Q: A tyrosine sits beside a leucine on a helical stretch of the target, a STAS domain-containing protein from Enterobacterales. What does a nanobody need to bind there?

The target is: MSDQLRWELKAEQLCLIGELERETLLPLWQQRELVMERVESIDVSALERVDSGGLALLVHLRQIAIRHGRKPRFTGINDKLNSLIALYNLQKIISSSD

The starting nanobody is: QVQLVESGGGSVQAGGSLRLSCAASGVTFSIEAMGWFRQAPGKQREFVAAIQIGSGSTYYADSVKGRFTITRDNAKNTMYLQMDSLKPEDTAVYYCNALTEDGSGYLDVYWGQGTQVTVSS

Predicted structure:
Amino acid sequence: MSDQLRWELKAEQLCLIGELERETLLPLWQQRELVMERVESIDVSALERVDSGGLALLVHLRQIAIRHGRKPRFTGINDKLNSLIALYNLQKIISSSD
Amino acid sequence: QVQLVESGGGSVQAGGSLRLSCAASGVTFSIEAMGWFRQAPGKQREFVAAIQIGSGSTYYADSVKGRFTITRDNAKNTMYLQMDSLKPEDTAVYYCNALTEDGSGYLDVYWGQGTQVTVSS
């Protein structure tokens, strides 16, 4: 199936691609500490679907970056994802600005 | 499916008040939250206020906190935005939306068509 979650590390940017849902997130969850070791920004522009589990994963990725002393930024937030973030009261956590 | 109809927009002088309504119909899945967004000419759509249906919790953008109040009428499946102390900067098309969750946990967002609010100085 091509509706899985994929990710790419480009220097200090993590790019998330595809579906970020409880059924797809486990491979990234298992590698989260390694993946986030040097990440300063998370590009979500290529995400097609996100559920509540996916939103929780984004919060956890942010917390990992903070433990490494960083202020991670989320880039590429589209209208649907922005609505989800706002409606779940996560705008201060999942933010496109530092 | 879910249909949202906004009403209550119009023109008012600075310092005035307006009350927007958003009526939801055609609901086949659970509505988890409802909210208001606005878009001024030449700007991106921005969050205004939201209410979580189960808990009743409300929250607001910093720019409207203390001036706007979001409420819900349990009997009418209708959300309201009371806007007091209006400023010219509040001029925008206001959209309501609703976050739904189906039986599988998938989330969707439905939008109304918008209602114009104009605040003159």
């Amino acid at each position: 199936m091509s509706d899985q979650l994929r990710w790419e590390l480009k220097a200090e940017q993590l790019c998330l691609i595809g579906e970020l849902e409880r059924e797809t997130l486990l491979p990234l969850w298992q590698q989260r500490e390694l993946v986030m070791e040097r990440v300063e920004s998370i590009d979500v522009s290529a995400l097609e679907r996100v559920d509540s589990g996916g939103l929780a994963l984004l919060v956890h990725l942010r917390q990992i970056a903070i433990r490494h002393g960083r202020k991670p930024r989320f880039t590429g937030i589209n209208d649907k994802l922005n609505s989800l973030i706002a409606l779940y009261n996560l705008q201060k956590i999942i933010s496109s600005s530092d | 499916q879910v249909q949202l109809v906004e009403s209550g927009g119009g023109s008012v002088q600075a310092g005035g008040s307006l009350r927007l309504s958003c009526a939801a119909s055609g609901v086949t899945f659970s509505i988890e939250a409802m909210g208001w967004f606005r878009q001024a000419p030449g700007k991106q759509r921005e969050f205004v206020a939201a209410i979580q249906i189960g808990s009743g919790s409300t929250y607001y953008a910093d720019s409207v906190k203390g001036r706007f109040t979001i409420t819900r009428d349990n009997a009418k499946n209708t959300m309201y935005l009371q806007m007091d102390s209006l400023k010219p900067e509040d001029t925008a098309v206001y959209y309501c939306n609703a976050l739904t969750e189906d039986g599988s946990g998938y989330l969707d967002v439905y939008w109304g068509q918008g209602t114009q609010v104009t605040v003159s100085s």

A: Every structure and binding effect here is computed rather than measured. Numbering is sequential along each chain, not by an antibody scheme. Each mutant is built on and compared with the best design so far, the reference.

Q: What does Y106H in the binder's CDR3 do?

A: The starting design has no reliable pose, so Y106's contacts are unknown. The mutant is predicted to bind better and becomes the reference. H106 rests against target R49, where a smaller ring may fit more easily.

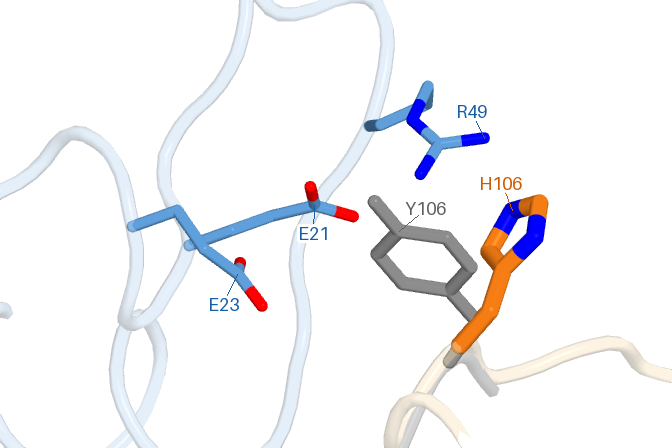
Y106H is shown with the old side chain gray, the new one orange, and target E21, E23 and R49 blue. Throughout, dashed lines are the polar contacts of just the one model drawn; the text goes by what most predictions agree on, which may be fewer bonds.

Q: What about A33F, Y59N and L99Y together?

A: A33 in CDR1 touches target L87, and L99 in CDR3 touches target L84, L87 and Y88. Y59 in CDR2 hydrogen-bonds to the target backbone from A86 to N89. Predicted affinity decreases sharply, and no dependable pose remains. The new rings may crowd the helix, but no substitution is isolated.

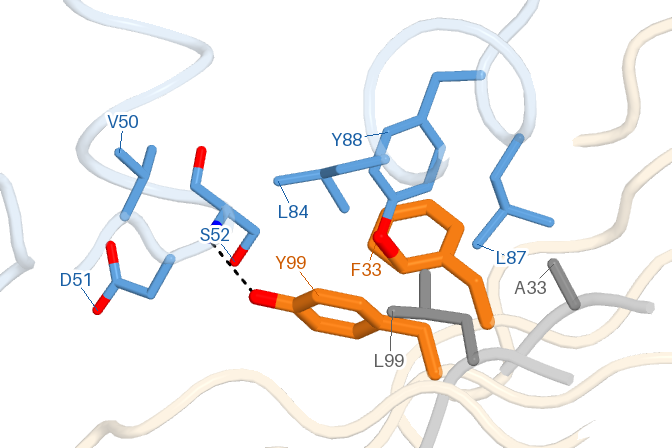
L99Y and A33F appear with target L84, L87 and Y88.

Q: And L99W alone?

A: Replacing that same leucine against target L84, L87 and Y88 gives a far poorer predicted binder with no settled pose. Tryptophan probably lacks room in these surroundings.

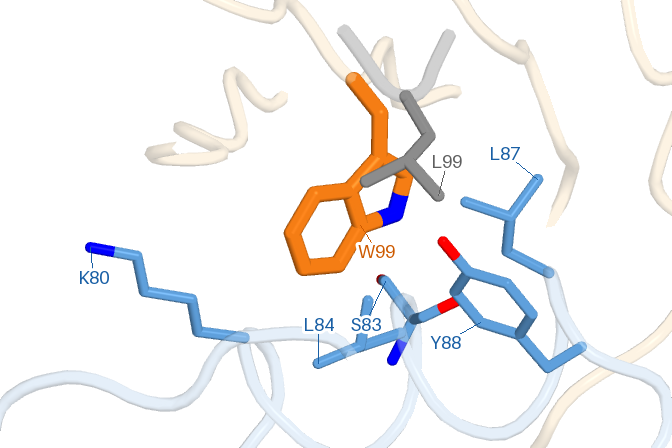
L99W appears with target K80, S83, L84, L87 and Y88.

Q: How does I51Q in CDR2 fare?

A: I51 makes no consistent contact with the target. The substitution is expected to enhance affinity and is kept. Q51 makes none either, so contacts do not explain the gain.

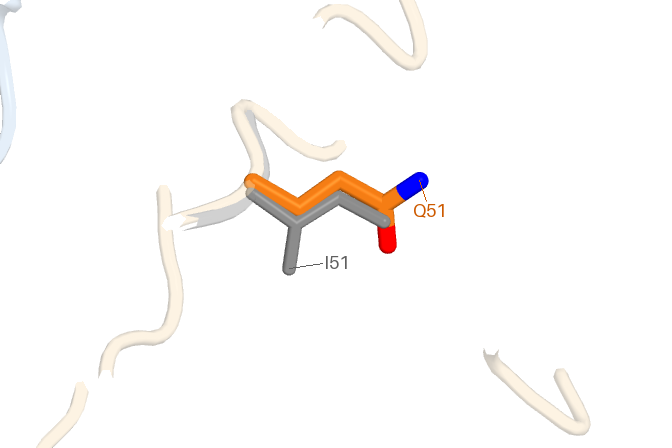
I51Q is shown with no target residue close enough to draw.

Q: What happens with G35R, S104N and H106S?

A: G35 in CDR1 grazes target L87. In CDR3, S104 brushes target R22 and E23, while H106 now just reaches target E21. The mutant is predicted to bind much worse and cannot be placed reliably. A bulky, charged arginine near leucine could be responsible, though the other substitutions may contribute.

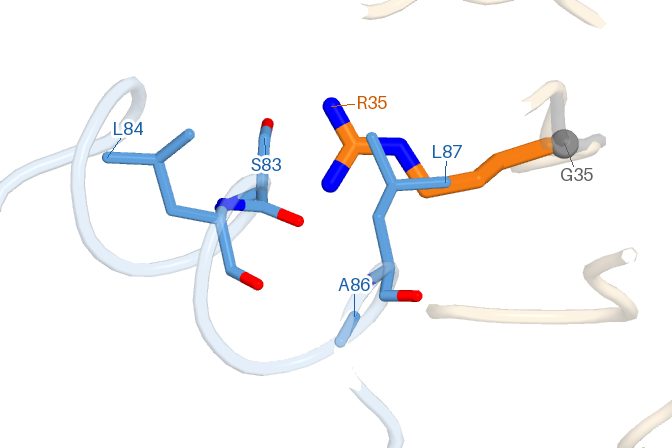
G35R is laid onto the earlier design's pose beside target S83, L84, A86 and L87.

Q: And H106N by itself?

A: H106 has only that light contact with target E21. Predicted affinity decreases, so histidine stays. N106 skims target E21 and R49, and binder E101 loses its salt bridge to target R22, which may account for the decline.

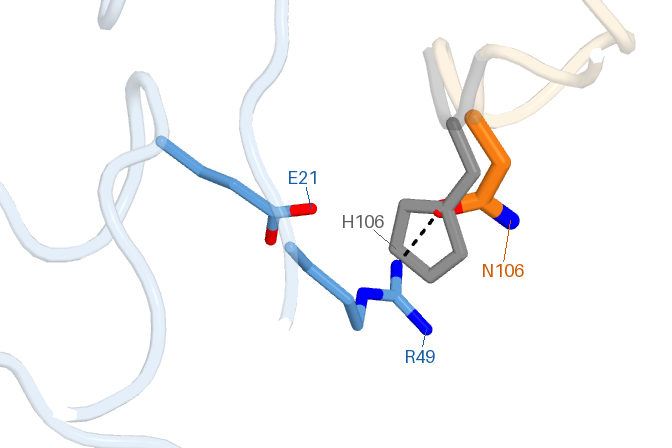
H106N appears with target E21 and R49.

Q: What of Y59N, L99N and L107I?

A: Y59 now leans on target N89, and L99 on target L84, L87 and Y88. L107 in CDR3 touches target D51, L84 and Y88, and its backbone hydrogen-bonds to target K80. The combination is expected to reduce affinity greatly, leaving no convincing pose. Polar N99 may suit the hydrophobic patch poorly, but the effects cannot be separated.

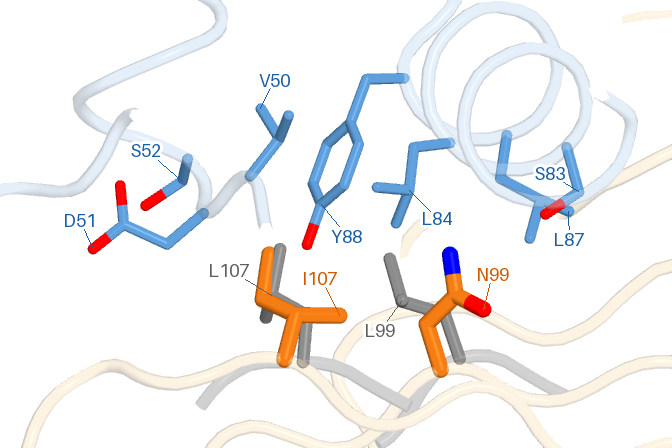
L107I and L99N appear with target D51, L84, L87 and Y88.

Q: How about A33G, Y59N and L99W?

A: A33 meets target L87, Y59 meets target N89, and L99 covers the hydrophobic patch. This mutant is a far better predicted binder, and all three substitutions carry forward.

The pose shifts. W99 lies against target K80, S83, L84 and L87 and hydrogen-bonds to S83. N59 bonds to the backbone of target A86 and touches N89, while G33 grazes target L87. Binder E32 gains packing and a hydrogen bond with target Y88, and binder A50 reaches target L87. Binder F37 leaves target A86, and the E101 salt bridge and L107 backbone bond disappear. Since L99W alone is predicted to bind much worse, glycine plausibly makes room for the large ring.

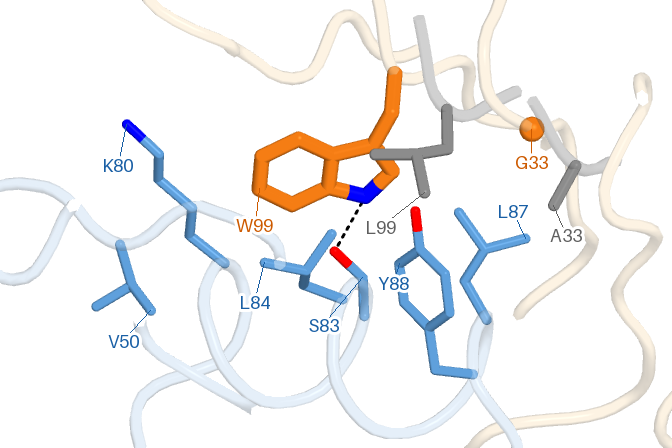
L99W and A33G appear with target K80, S83, L84, L87 and Y88.

Q: What does E32Q in CDR1 do?

A: E32 touches and hydrogen-bonds to target Y88. Predicted affinity decreases steeply, and the pose becomes uncertain. Glutamine is similar in size, so the charged carboxylate probably matters, perhaps as a stronger acceptor for the tyrosine hydroxyl.

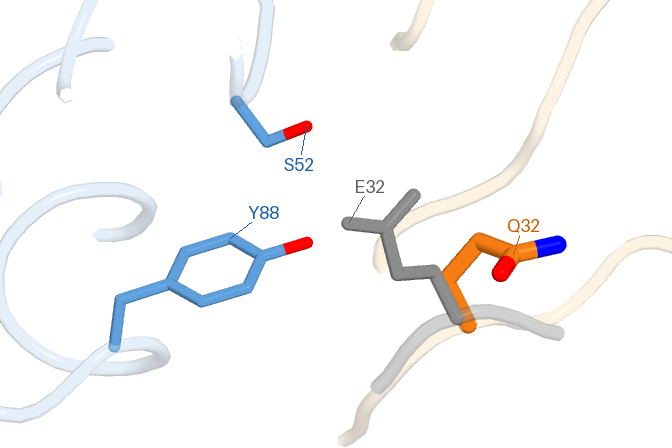
E32Q appears with target S52 and Y88.

Q: And Q52L in CDR2?

A: Binder Q52 sits against target L87 and Y88 and hydrogen-bonds to the L87 backbone. Predicted affinity is essentially unchanged, and the reference stands. L52 touches both residues without that bond, so hydrophobic contact may compensate.

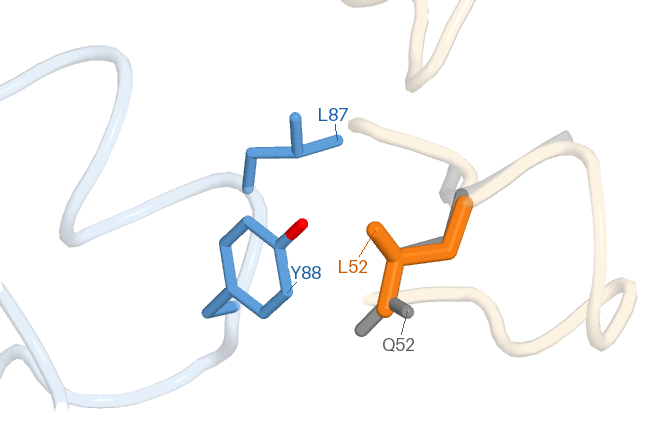
Q52L appears with target L87 and Y88.

Q: What about E32G?

A: This removes the side chain that bonds to target Y88. The mutant is predicted to bind far worse and has no trustworthy pose. As with E32Q, losing the carboxylate is the likely cause.

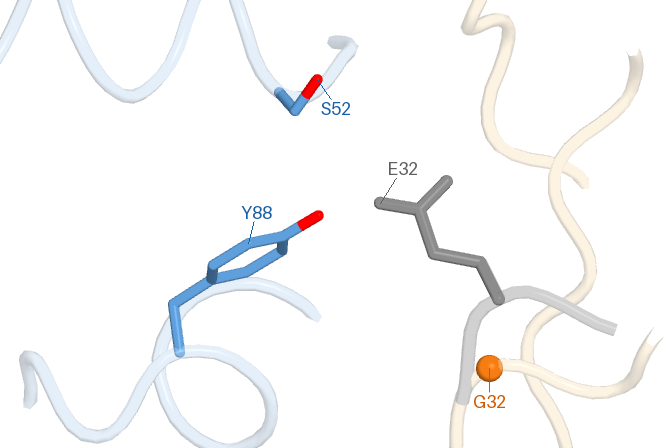
E32G appears with target S52 and Y88.

Q: What follows from G33A?

A: G33 makes only glancing contact with target L87. Restoring alanine is expected to reduce affinity greatly, and no clear pose survives. Alanine is accommodated alongside L99, which suggests that even a methyl group is too much in the W99 arrangement.

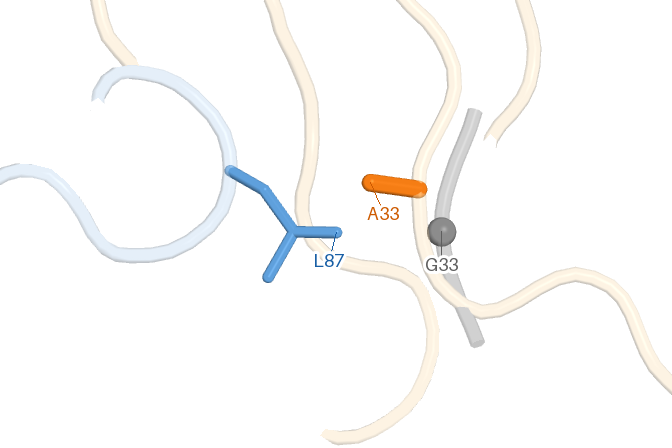
G33A appears with target L87.

Q: How does Q52E fare?

A: Binder Q52 contacts target L87 and Y88, with a bond to the L87 backbone. The result is a much poorer predicted binder whose placement is uncertain. Leucine is tolerated without that bond, so the likelier problem is burying a negative charge against hydrophobic residues and a backbone carbonyl.

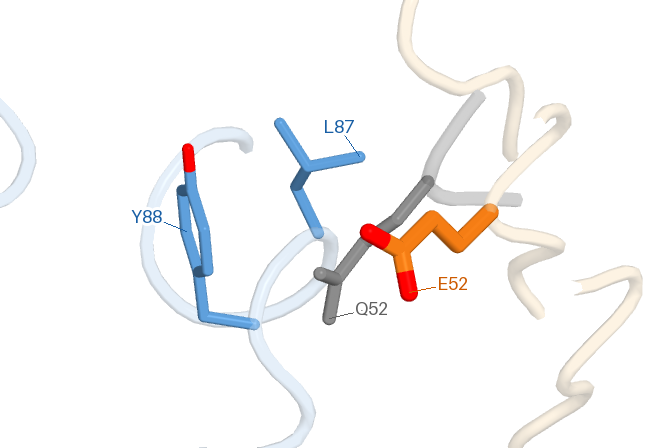
Q52E appears with target L87 and Y88.

Q: And L107E?

A: In this reference, L107 touches only target D51. Predicted affinity increases, and the substitution is kept. E107 lies against target D51 and S52, hydrogen-bonds to that serine's side chain and backbone, and bonds through its own backbone to target R49. Binder N59 gains a hydrogen bond to target N89, while W99 loses its packing against target S83. Glutamate seems to suit this polar loop by accepting bonds that a leucine side chain cannot.

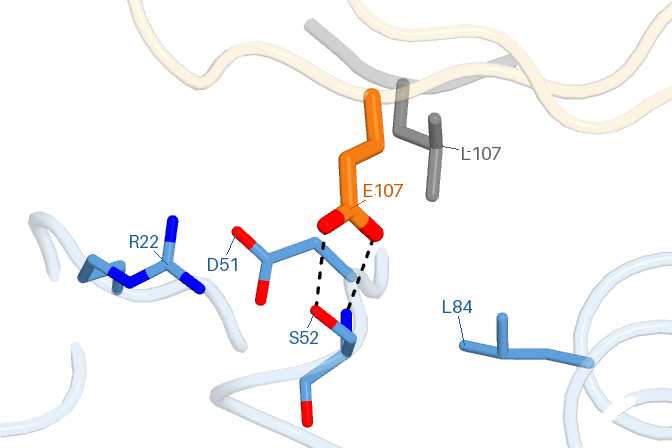
L107E appears with target R22, D51, S52 and L84.

Q: What does G33K do?

A: G33 lies at the edge of target L87. With lysine, the mutant is predicted to bind far worse and finds no reliable pose. Crowding is again the probable reason.

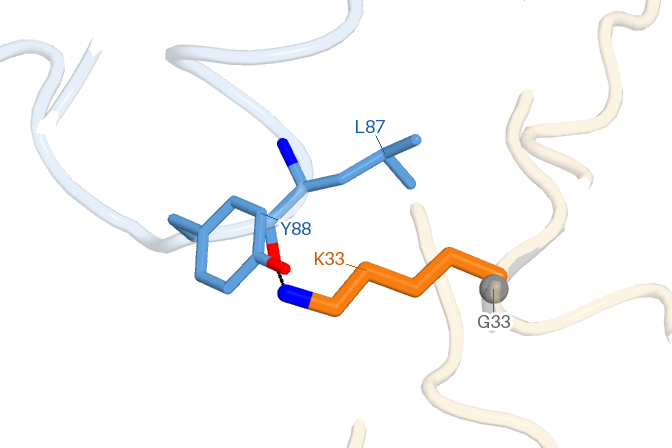
G33K appears with target L87 and Y88.

Q: And S104N alone?

A: S104 now has no persistent target contact. Predicted affinity stays about level, so serine remains. N104 only brushes target E23, apparently too lightly to matter.

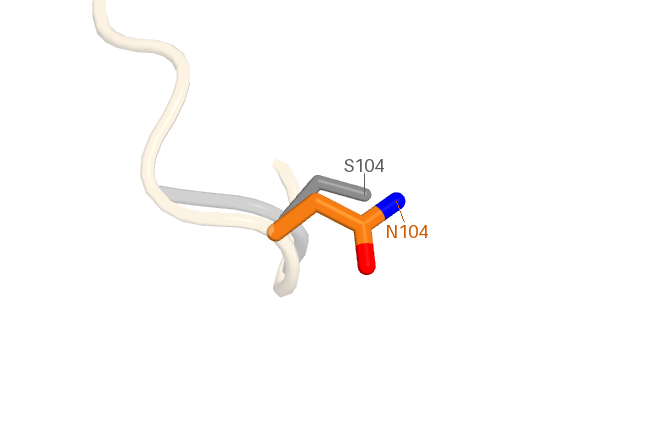
S104N is shown with no target residue close enough to draw.

Q: Which design is best overall?

A: The one carrying A33G, I51Q, Y59N, L99W, Y106H and L107E. It is predicted to bind far better than the start, with a confidently modelled interface.

Its sequence is: QVQLVESGGGSVQAGGSLRLSCAASGVTFSIEGMGWFRQAPGKQREFVAAQQIGSGSTNYADSVKGRFTITRDNAKNTMYLQMDSLKPEDTAVYYCNAWTEDGSGHEDVYWGQGTQVTVSS

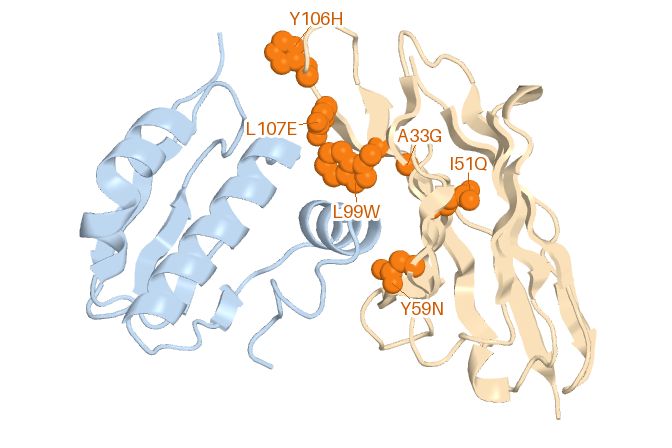
The final complex shows the target in pale blue and the binder in pale orange, with side chains that differ from the start as orange spheres.

Q: So what does this target want from a binder?

A: The predictions favor covering target L84 and L87 with tryptophan at binder position 99, paired with glycine at 33. Binder A50 and an uncharged residue at 52, glutamine or leucine, add cover around target L87. Framework aromatics F37, F47 and W111 extend the contact along the helical face.

Around that core, they favor polar partners: binder N59 for target A86 and N89, E107 for target R49 and S52, and D108 for salt bridges to target R49 and K80, with binder V109 also against K80. They also favor keeping binder E32, Q51 and H106, although none is among the final model's main contacts.

With W99 in place, the things to avoid in the binder are a side chain at 33, loss of the carboxylate at 32, and a negative charge at 52.